Student: The surface this minibinder covers on pseudouridine synthase is a helical stretch rich in basic and hydrophobic side chains, together with nearby loops.

The target is: MLNKQYTIEEPVVGLNNPISLRELLEKSWLLPKKYIHFLRIRENVKVNGTYQTMNSLVNNGDLVVMKFEGDEFRTAASNYVVDDSAALDVIFENQYLMVVNKPAGIKSHPNQANEAGTLMNFAAAYLAVTSQQPFMVHRIDQQTSGAVIIAKTPVVVPILDRLISSHQIKRSYVAIVDGQLAQSNGVIDADIGKDSDDPRKRKINGEQSQSARTHYQVVQSNWQHSLVKLELETGRTHQIRVHLASLGHPIVGDPLYNSTDVEDRMMLHGNELQLVLPFEGTIKKINVKYPDYFNQNIVHYSLN

The starting binder is: MTKEEKEEMMRRIDQSIEELLAMIEISHNAWKAGRITEAQNREITAQLMDGVRRAESALKRVGGR

Co-folded model of the target and the binder:
């Protein structure tokens, strides 16, 4: 079966001094070793129209063209069922990626091959108009709303993964929680693993736990509720939900971790994304509007 | 697993990835020299890339990322 091919054409920018082509690709553009390996052996990288070796020098204004034959990727084409039953709320888009506002209640991606109704299915419908396909970078919980990054080419997926794991892409959330936190800001540094008693849940120091760190700042508070900003260092399953519940301040509307809940919507929203754009390296700050019900609850709980 | 044991296992996995990539280059060179067909090179490359992907997954599990 023929793989879908991809061409990346980008100028070199932002250098203080000439560097090797390998250093550009690996250190500036964050391409994985395997992609650089294929570019070299296939001679699929050109600088200003001619193939250049990995030790050749490049400088600002040089045009780098890379060709990927498709077998470098786990999949060269995504197989999401196209679903045009709901509109995709696109906040930012360039040639390599988009940032979309996921509504609460829909899953980020399908768990089964023929599943529709997920964010990735709606993204597939959106991109089909231009014969493009979506590629997953990260996900948020079904009941969480807000910013999700979707790649439009597999080439940038590992680049974005590295930018997230190195904290150059910063994901910020807002939550309404029960009660008044003891500290106006802090760091929740506690490992999260599986809950052996409930496969839907995670817990502090659960099975196969992994390190997790969440920064928080209380924006407004009263004796019954708090409005809290959160920034992730890590992105473990249910991380914000488990961390806040572990402080005794579960999220309002959380169906798994808030046992006294009367709200049917989880008050957790990814409201801000600080994005580093692949290749050009510029920083883009993206704000995502609160859902109407979130704004209504800020007023209802006297957190304005 | 101790921190030292974890680091040694990660080094071994990284070495395996490099060896698999080198075998991909050997296959590519064999194709360019006419010793194997393009279809044979594609199949060999696909098998070796499966190995790379499994090693990358193992690296994530050992590294806890």
């Amino acid at each position: 079966m023929l793989n879908k091919q991809y061409t990346i054409e980008e100028p070199v920018v932002g250098l203080n001094n000439p560097i090797s082509l390998r250093e550009l690709l690996e250190k500036s553009w964050l391409l994985p070793k395997k992609y650089i390996h294929f570019l070299r052996i296939r001679e699929n990288v050109k600088v200003n129209g001619t193939y250049q070796t990995m030790n050749s020098l490049v400088n600002n204004g040089d045009l780098v063209v890379m060709k990927f034959e498709g077998d470098e990727f786990r999949t060269a084409a995504s197989n999401y069922v196209v679903d045009d039953s709901a509109a995709l709320d696109v906040i930012f888009e360039n040639q390599y990626l988009m940032v979309v506002n996921k509504p609460a209640g829909i899953k980020s991606h399908p768990n089964q091959a023929n599943e529709a109704g997920t964010l990735m299915n709606f993204a597939a419908a959106y991109l089909a108009v231009t014969s493009q396909q979506p590629f997953m970078v990260h996900r948020i919980d079904q009941q969480t709303s807000g910013a999700v990054i979707i790649a439009k080419t597999p080439v940038v997926v590992p680049i974005l993964d590295r930018l997230i794991s190195s904290h150059q892409i910063k994901r910020s959330y807002v939550a309404i929680v029960d009660g008044q936190l003891a500290q106006s800001n802090g760091v929740i540094d506690a490992d999260i693993g599986k809950d052996s008693d409930d496969p839907r849940k995670r817990k502090i120091n659960g099975e196969q736990s992994q390190s997790a760190r969440t920064h928080y700042q209380v924006v407004q508070s009263n004796w019954q509720h708090s409005l809290v900003k959160l920034e992730l260092e890590t992105g473990r399953t249910h991380q914000i939900r488990v961390h806040l519940a572990s402080l005794g301040h579960p999220i309002v509307g959380d169906p798994l971790y808030n046992s006294t809940d009367v709200e049917d919507r989880m008050m957790l929203h990814g409201n801000e994304l600080q994005l580093v754009l692949p290749f050009e390296g510029t920083i883009k700050k993206i704000n995502v509007k609160y859902p109407d019900y979130f704004n209504q609850n800020i007023v209802h709980y006297s957190l304005n | 697993m101790t921190k030292e044991e974890k680091e040694e296992m990660m080094r071994r996995i990284d070495q395996s990835i490099e060896e698999l990539l080198a075998m991909i280059e050997i296959s590519h060179n064999a194709w360019k020299a006419g010793r194997i067909t393009e279809a044979q090179n594609r199949e060999i490359t696909a098998q070796l890339m499966d190995g790379v992907r499994r090693a990358e997954s193992a690296l994530k599990r050992v590294g806890g990322r």

How do they meet?

Tutor: Every structure and binding outcome here is computed rather than measured. On the binder's first helix, E18 and E25 form salt bridges with target K33 and R40, while L21, I24 and H28 lie along target K34, H37, F38, I41 and R42. The second helix also covers target K34 and F38, and reaches the loops around target R74 and Q210. Each variant is built on the best design so far, which we call the template.

Student: Is H28Y/M49V/G64E predicted to bind better than the start, worse, or the same?

Tutor: Far worse. In the template, binder H28 touches target I41 and R42, M49 rests on target F38, and the G64 backbone hydrogen-bonds to target Q210. The variant cannot be placed reliably, and no single substitution can be blamed.

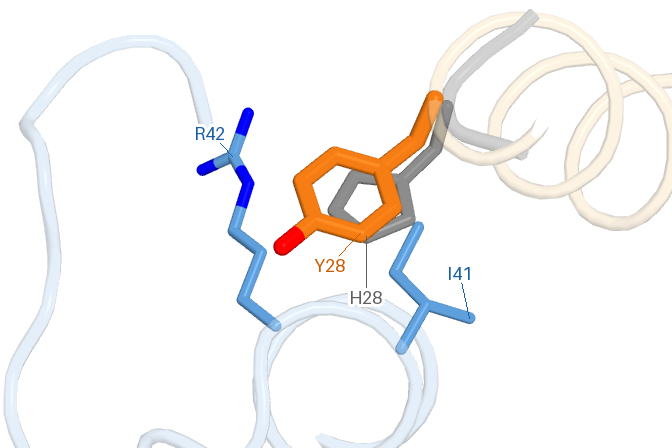
H28Y overlaid on the template's pose near target I41 and R42, with the old side chain gray, the new one orange and target residues blue. Throughout, dashed lines are the polar contacts of just the one model drawn; the text follows the consensus of the predictions, so the two can differ.

Student: Is E18D expected to be a tighter or a looser binder?

Tutor: Much tighter, and it becomes the template. Aspartate keeps the salt bridge to target K33. That lysine also gains a salt bridge and a backbone hydrogen bond from binder D14, plus packing from binder I17. The shorter acid may hold it where its neighbours can share it.

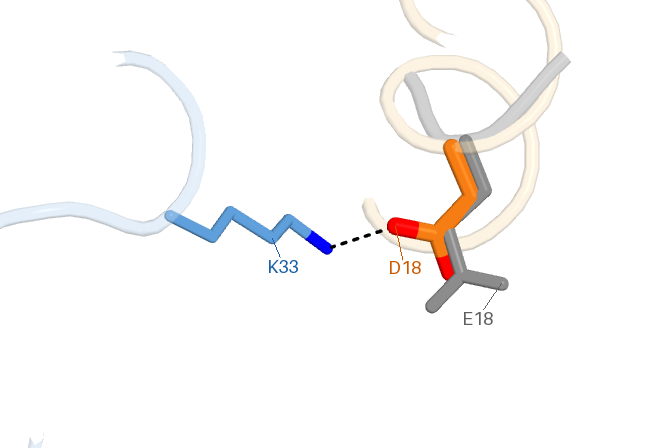
E18D beside target K33.

Student: Should R61W be considered an upgrade or a downgrade?

Tutor: A predicted upgrade, so it is carried forward. On the second helix, the arginine only grazes target Q210, and the tryptophan grazes Q208 and Q210. Binder D14 loses its backbone hydrogen bond, so the contacts do not readily explain the gain.

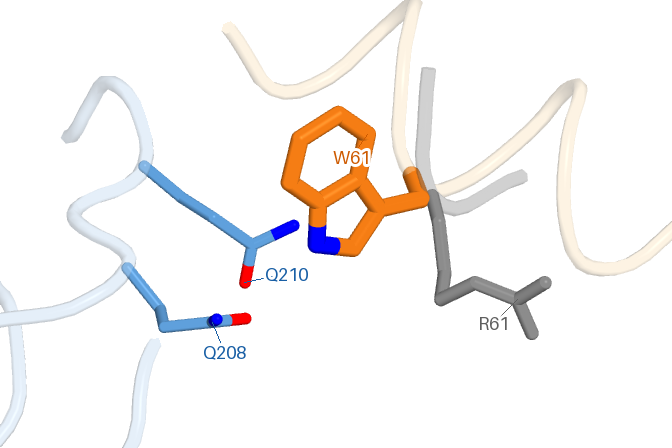
R61W near target Q208 and Q210.

Student: Is complex formation favoured or disfavoured by D14L/L21Q/R65K?

Tutor: Strongly disfavoured in the prediction. In the template, D14 pairs with target K33, L21 nestles against target K33, K34 and H37, and the terminal R65 bonds to the backbone of target S209. No trustworthy pose emerges. Losing the acid or making position 21 polar could each contribute.

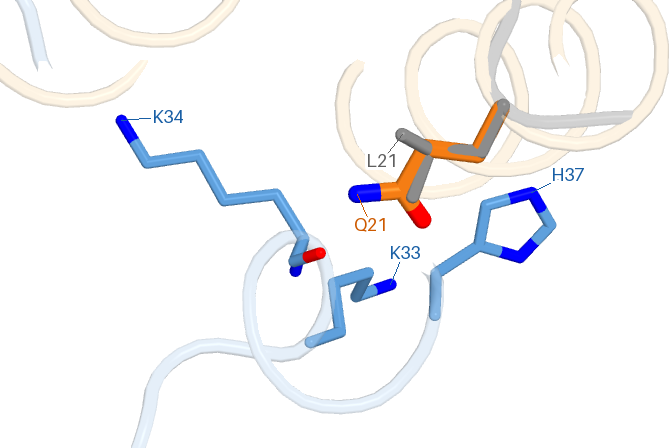
L21Q overlaid on the template's pose, with target K33, K34 and H37.

Student: Would H28Y alone give me a better binder?

Tutor: No, a roughly equivalent one is predicted, so the template stays. Tyrosine lies against target I41 and R42 as histidine does, but gives up the hydrogen bond to the I41 backbone. Binder R53 and R65 also lose bonds to target D71 and S209. Ring packing seems sufficient here.

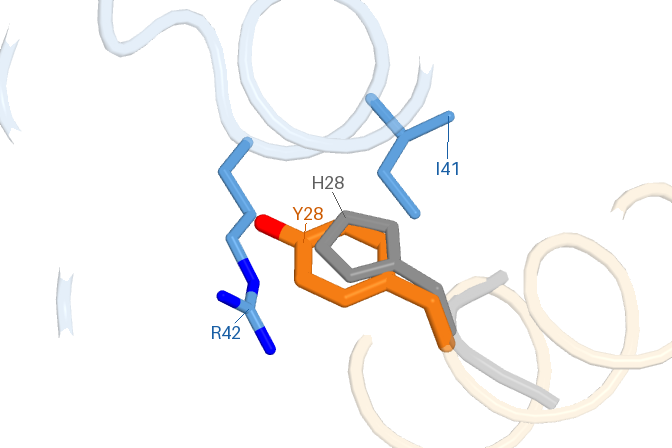
H28Y with target I41 and R42.

Student: How would E25H change the interaction?

Tutor: It is expected to weaken it greatly. Binder E25 pairs with target R40 and leans on target I41, whereas the variant has no dependable placement. A mostly neutral histidine probably cannot replace an acid facing arginine.

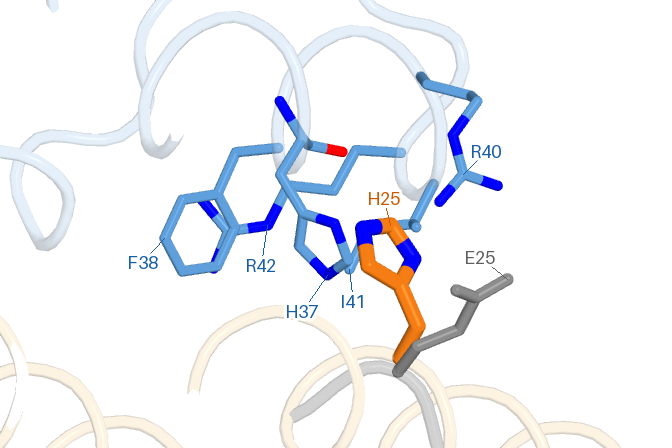
E25H overlaid on the template's pose, with target H37, F38, R40, I41 and R42.

Student: Is D18T/I24T/K60I better, worse, or the same?

Tutor: About the same in predicted binding, and it is not kept. Binder T18 trades the salt bridge with target K33 for a hydrogen bond. T24 stays against target F38 and adds a hydrogen bond to target H37, while binder position 60 goes from brushing target Q210 to brushing R74. Elsewhere, new contacts with target K33, F38 and R74 may offset bonds lost to S209 and S211.

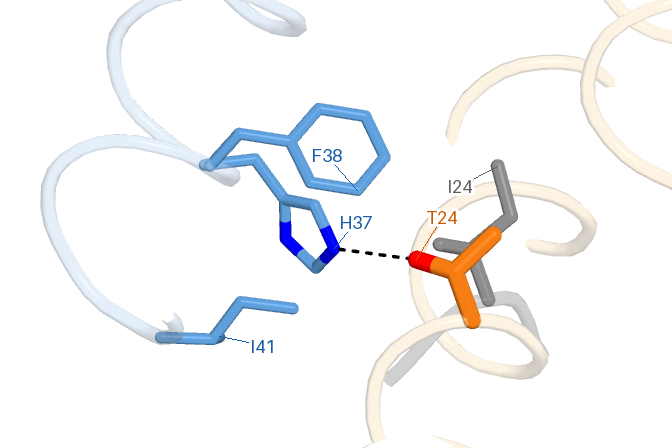
I24T with target H37, F38 and I41.

Student: Is I24T by itself tighter or looser?

Tutor: Neither; modelled affinity roughly matches the template, which keeps I24. Threonine again preserves the contact with target F38 and bonds to H37, so a small polar group appears tolerated. Binder D14 regains its backbone bond to target K33, while binder G64 and R65 lose their bonds to target S211 and S209.

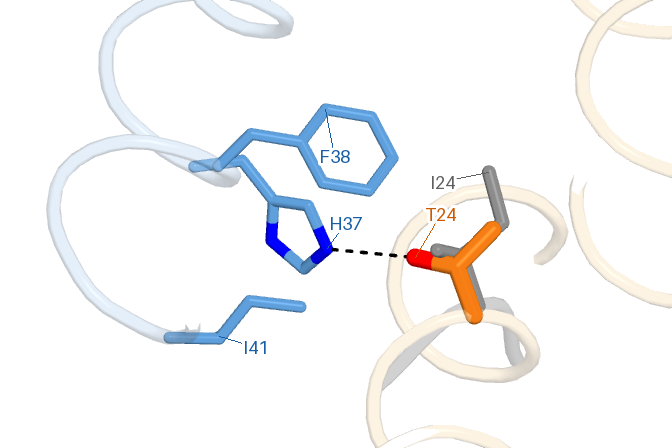
I24T alone, with target H37, F38 and I41.

Student: Does R42H on the binder count as an upgrade or a downgrade?

Tutor: A large predicted downgrade. Binder R42, on the second helix, only skims target L2, yet the variant has no convincing pose. So slight a contact does not explain the loss.

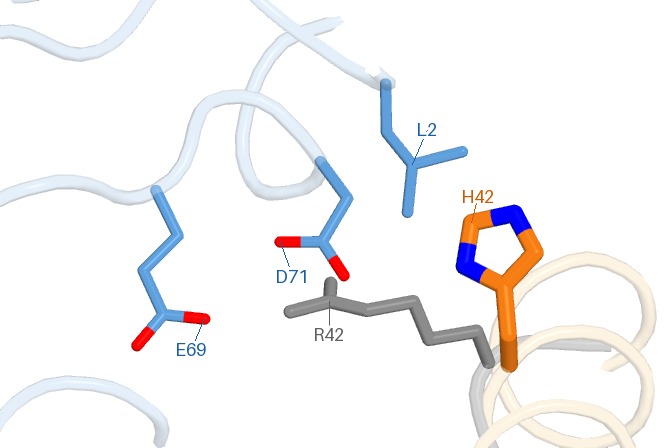
Binder R42H overlaid on the template's pose, with target L2, E69 and D71.

Student: Does L21D favour or disfavour the complex?

Tutor: It is predicted to disfavour it heavily. Binder L21 sits against target K33, K34 and H37, with a backbone hydrogen bond to H37, and the variant finds no reliable fit. Although this patch is basic, its lysine stems and histidine ring seem to want a hydrophobic partner.

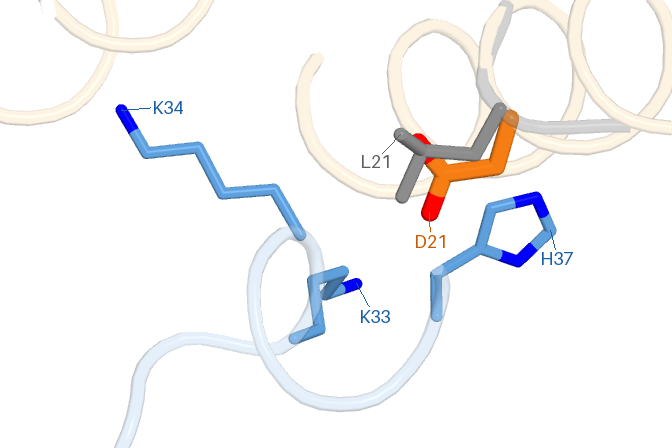
L21D overlaid on the template's pose, with target K33, K34 and H37.

Student: Would ordering L21G get me a better binder?

Tutor: No, a far worse one is expected, again without a credible pose. Glycine adds no charge but removes the side chain, which suggests that leucine's packing itself matters, although glycine may also destabilise the helix.

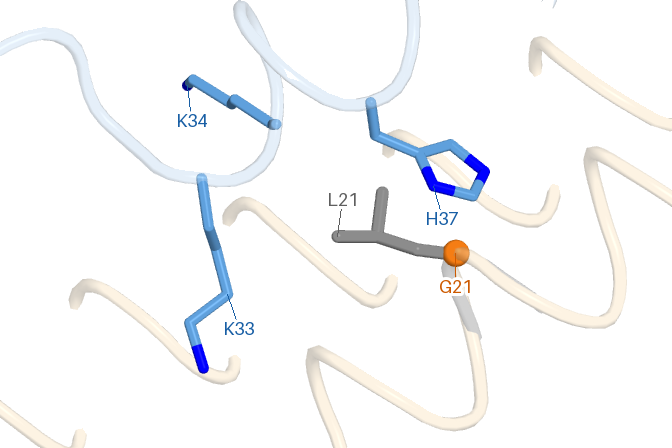
L21G overlaid on the template's pose, with target K33, K34 and H37.

Student: What would G64H do to the interaction?

Tutor: It is predicted to change little, so G64 stays. Histidine keeps one of glycine's backbone bonds to target S211, lies against Q210 and R236, and hydrogen-bonds to R236. Extra contacts near the binder's end need not bring a benefit.

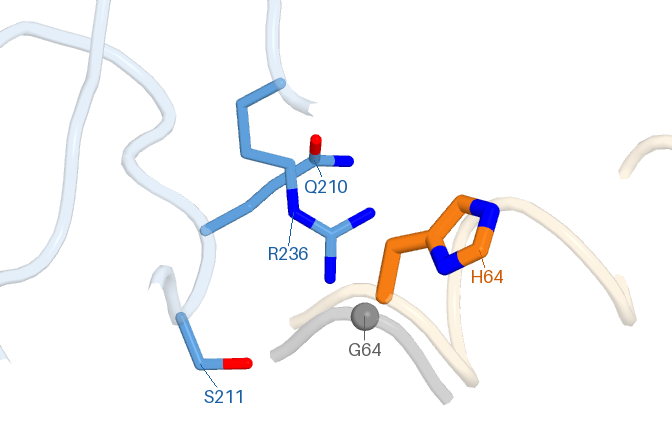
G64H with target Q210, S211 and R236.

Student: Does R42D/R53K/E56V come out better, worse, or the same?

Tutor: Far worse, as modelled. Besides replacing binder R42, it changes R53, which bonds to the backbones of target D71 and F73 and rests on R74, and removes the E56 salt bridge to target K34. The new arrangement is uncertain, and the three effects cannot be separated.

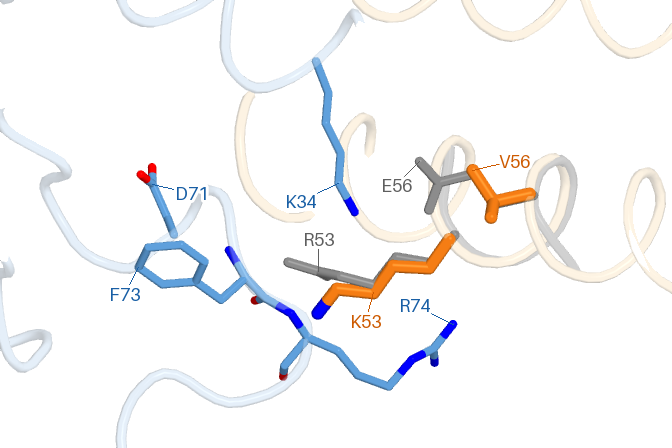
R53K/E56V overlaid on the template's pose, with target K34, D71, F73 and R74.

Student: Is A22Y/M49Y/R53E a tighter or a looser binder?

Tutor: Much looser, by prediction. In the template, A22 hardly reaches target H37, M49 fits against target F38 and E72, and R53 holds the adjoining loop. Bulky tyrosines might crowd the interface, or glutamate might repel target D71 and E72, but without a secure pose these are guesses.

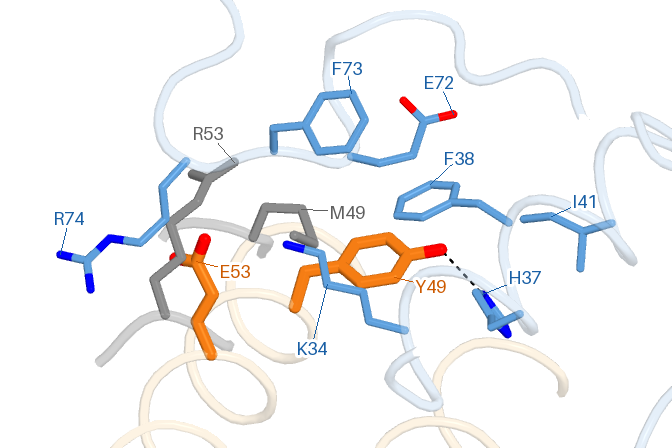
M49Y/R53E with target residues including F38, E72, F73 and R74.

Student: Would you call D18Y an upgrade or a downgrade?

Tutor: A steep downgrade in computed binding. The salt bridge to target K33 disappears, and tyrosine makes no lasting contact. Binder I17 also leaves that lysine, and G64 loses a bond to target S211. A large ring seems ill suited to a site that takes short polar side chains.

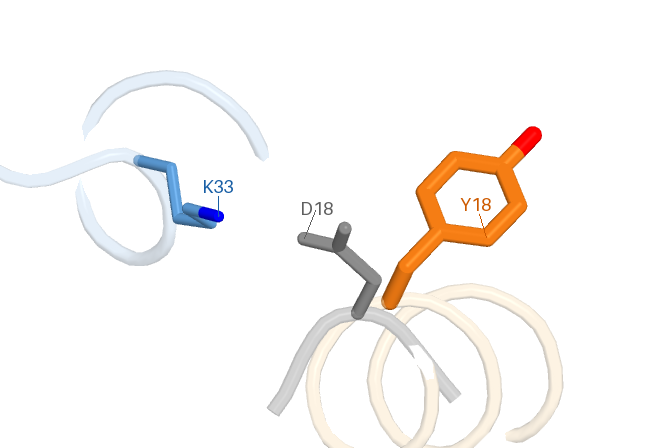
D18Y beside target K33.

Student: Is complex formation favoured or disfavoured by R65W?

Tutor: Neither, in the prediction, and the template stands. Arginine's bond to the backbone of target S209 goes, and tryptophan finds no stable partner, so that bond appears dispensable.

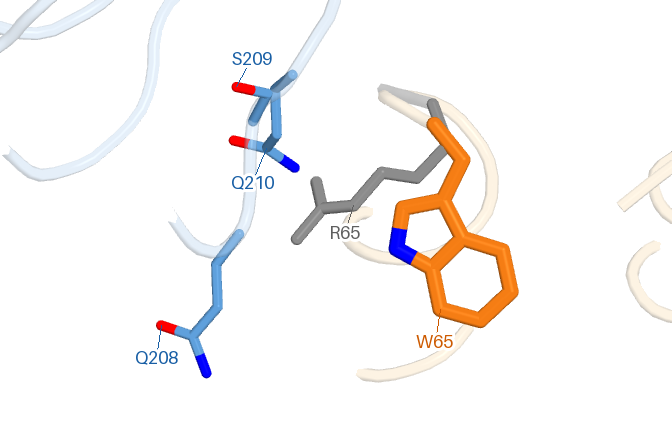
R65W near target Q208, S209 and Q210.

Student: Would H28Y/R53F/R65M give me a better binder than I have now?

Tutor: Yes, a better one is predicted, and it becomes the template. Binder F53 exchanges arginine's bonds to target D71 and F73 for packing across E72, F73 and R74, with a backbone hydrogen bond to R74. Y28 keeps the packing on target I41 and R42 without histidine's hydrogen bond. M65 drops the bond to target S209 and just brushes Q210, and binder D14 regains its backbone bond to target K33. Since H28Y alone is neutral, F53 is a plausible contributor, but no variant isolates it.

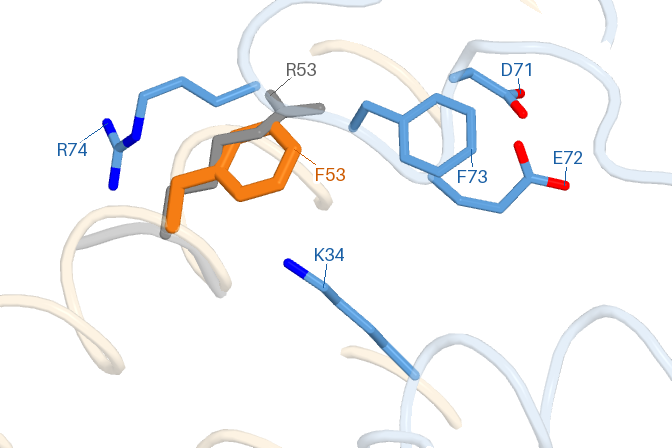
R53F with target K34, D71, E72, F73 and R74.

Student: Which design is best overall?

Tutor: The one carrying E18D/H28Y/R53F/R61W/R65M, predicted to bind far better than the start, with a confidently modelled interface: MTKEEKEEMMRRIDQSIDELLAMIEISYNAWKAGRITEAQNREITAQLMDGVFRAESALKWVGGM

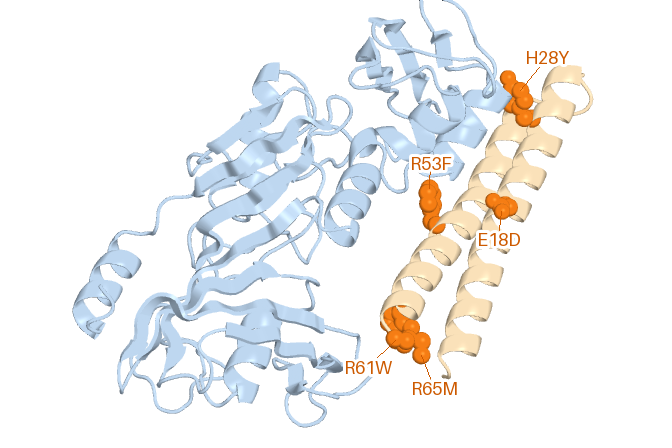
The final complex, with the target pale blue, the binder pale orange and side chains that differ from the start as orange spheres.

Student: So what does this target want from a binder?

Tutor: The predictions favour a hydrophobic centre edged with acids. Binder L21 covers target K33, K34 and H37, while binder I24, T45 and M49 surround target F38. Around them, binder D14 and the short D18 share target K33, E25 meets target R40, and E56 meets target K34. On the binder, either histidine or tyrosine serves at 28, tryptophan is preferred to arginine at 61, and the best design has phenylalanine at 53. Positions 24, 64 and 65 tolerate the single substitutions tried. The predictions argue against aspartate or glycine at 21, a bulky ring at 18, histidine in place of the acid at 25 and, for unclear reasons, replacing binder R42.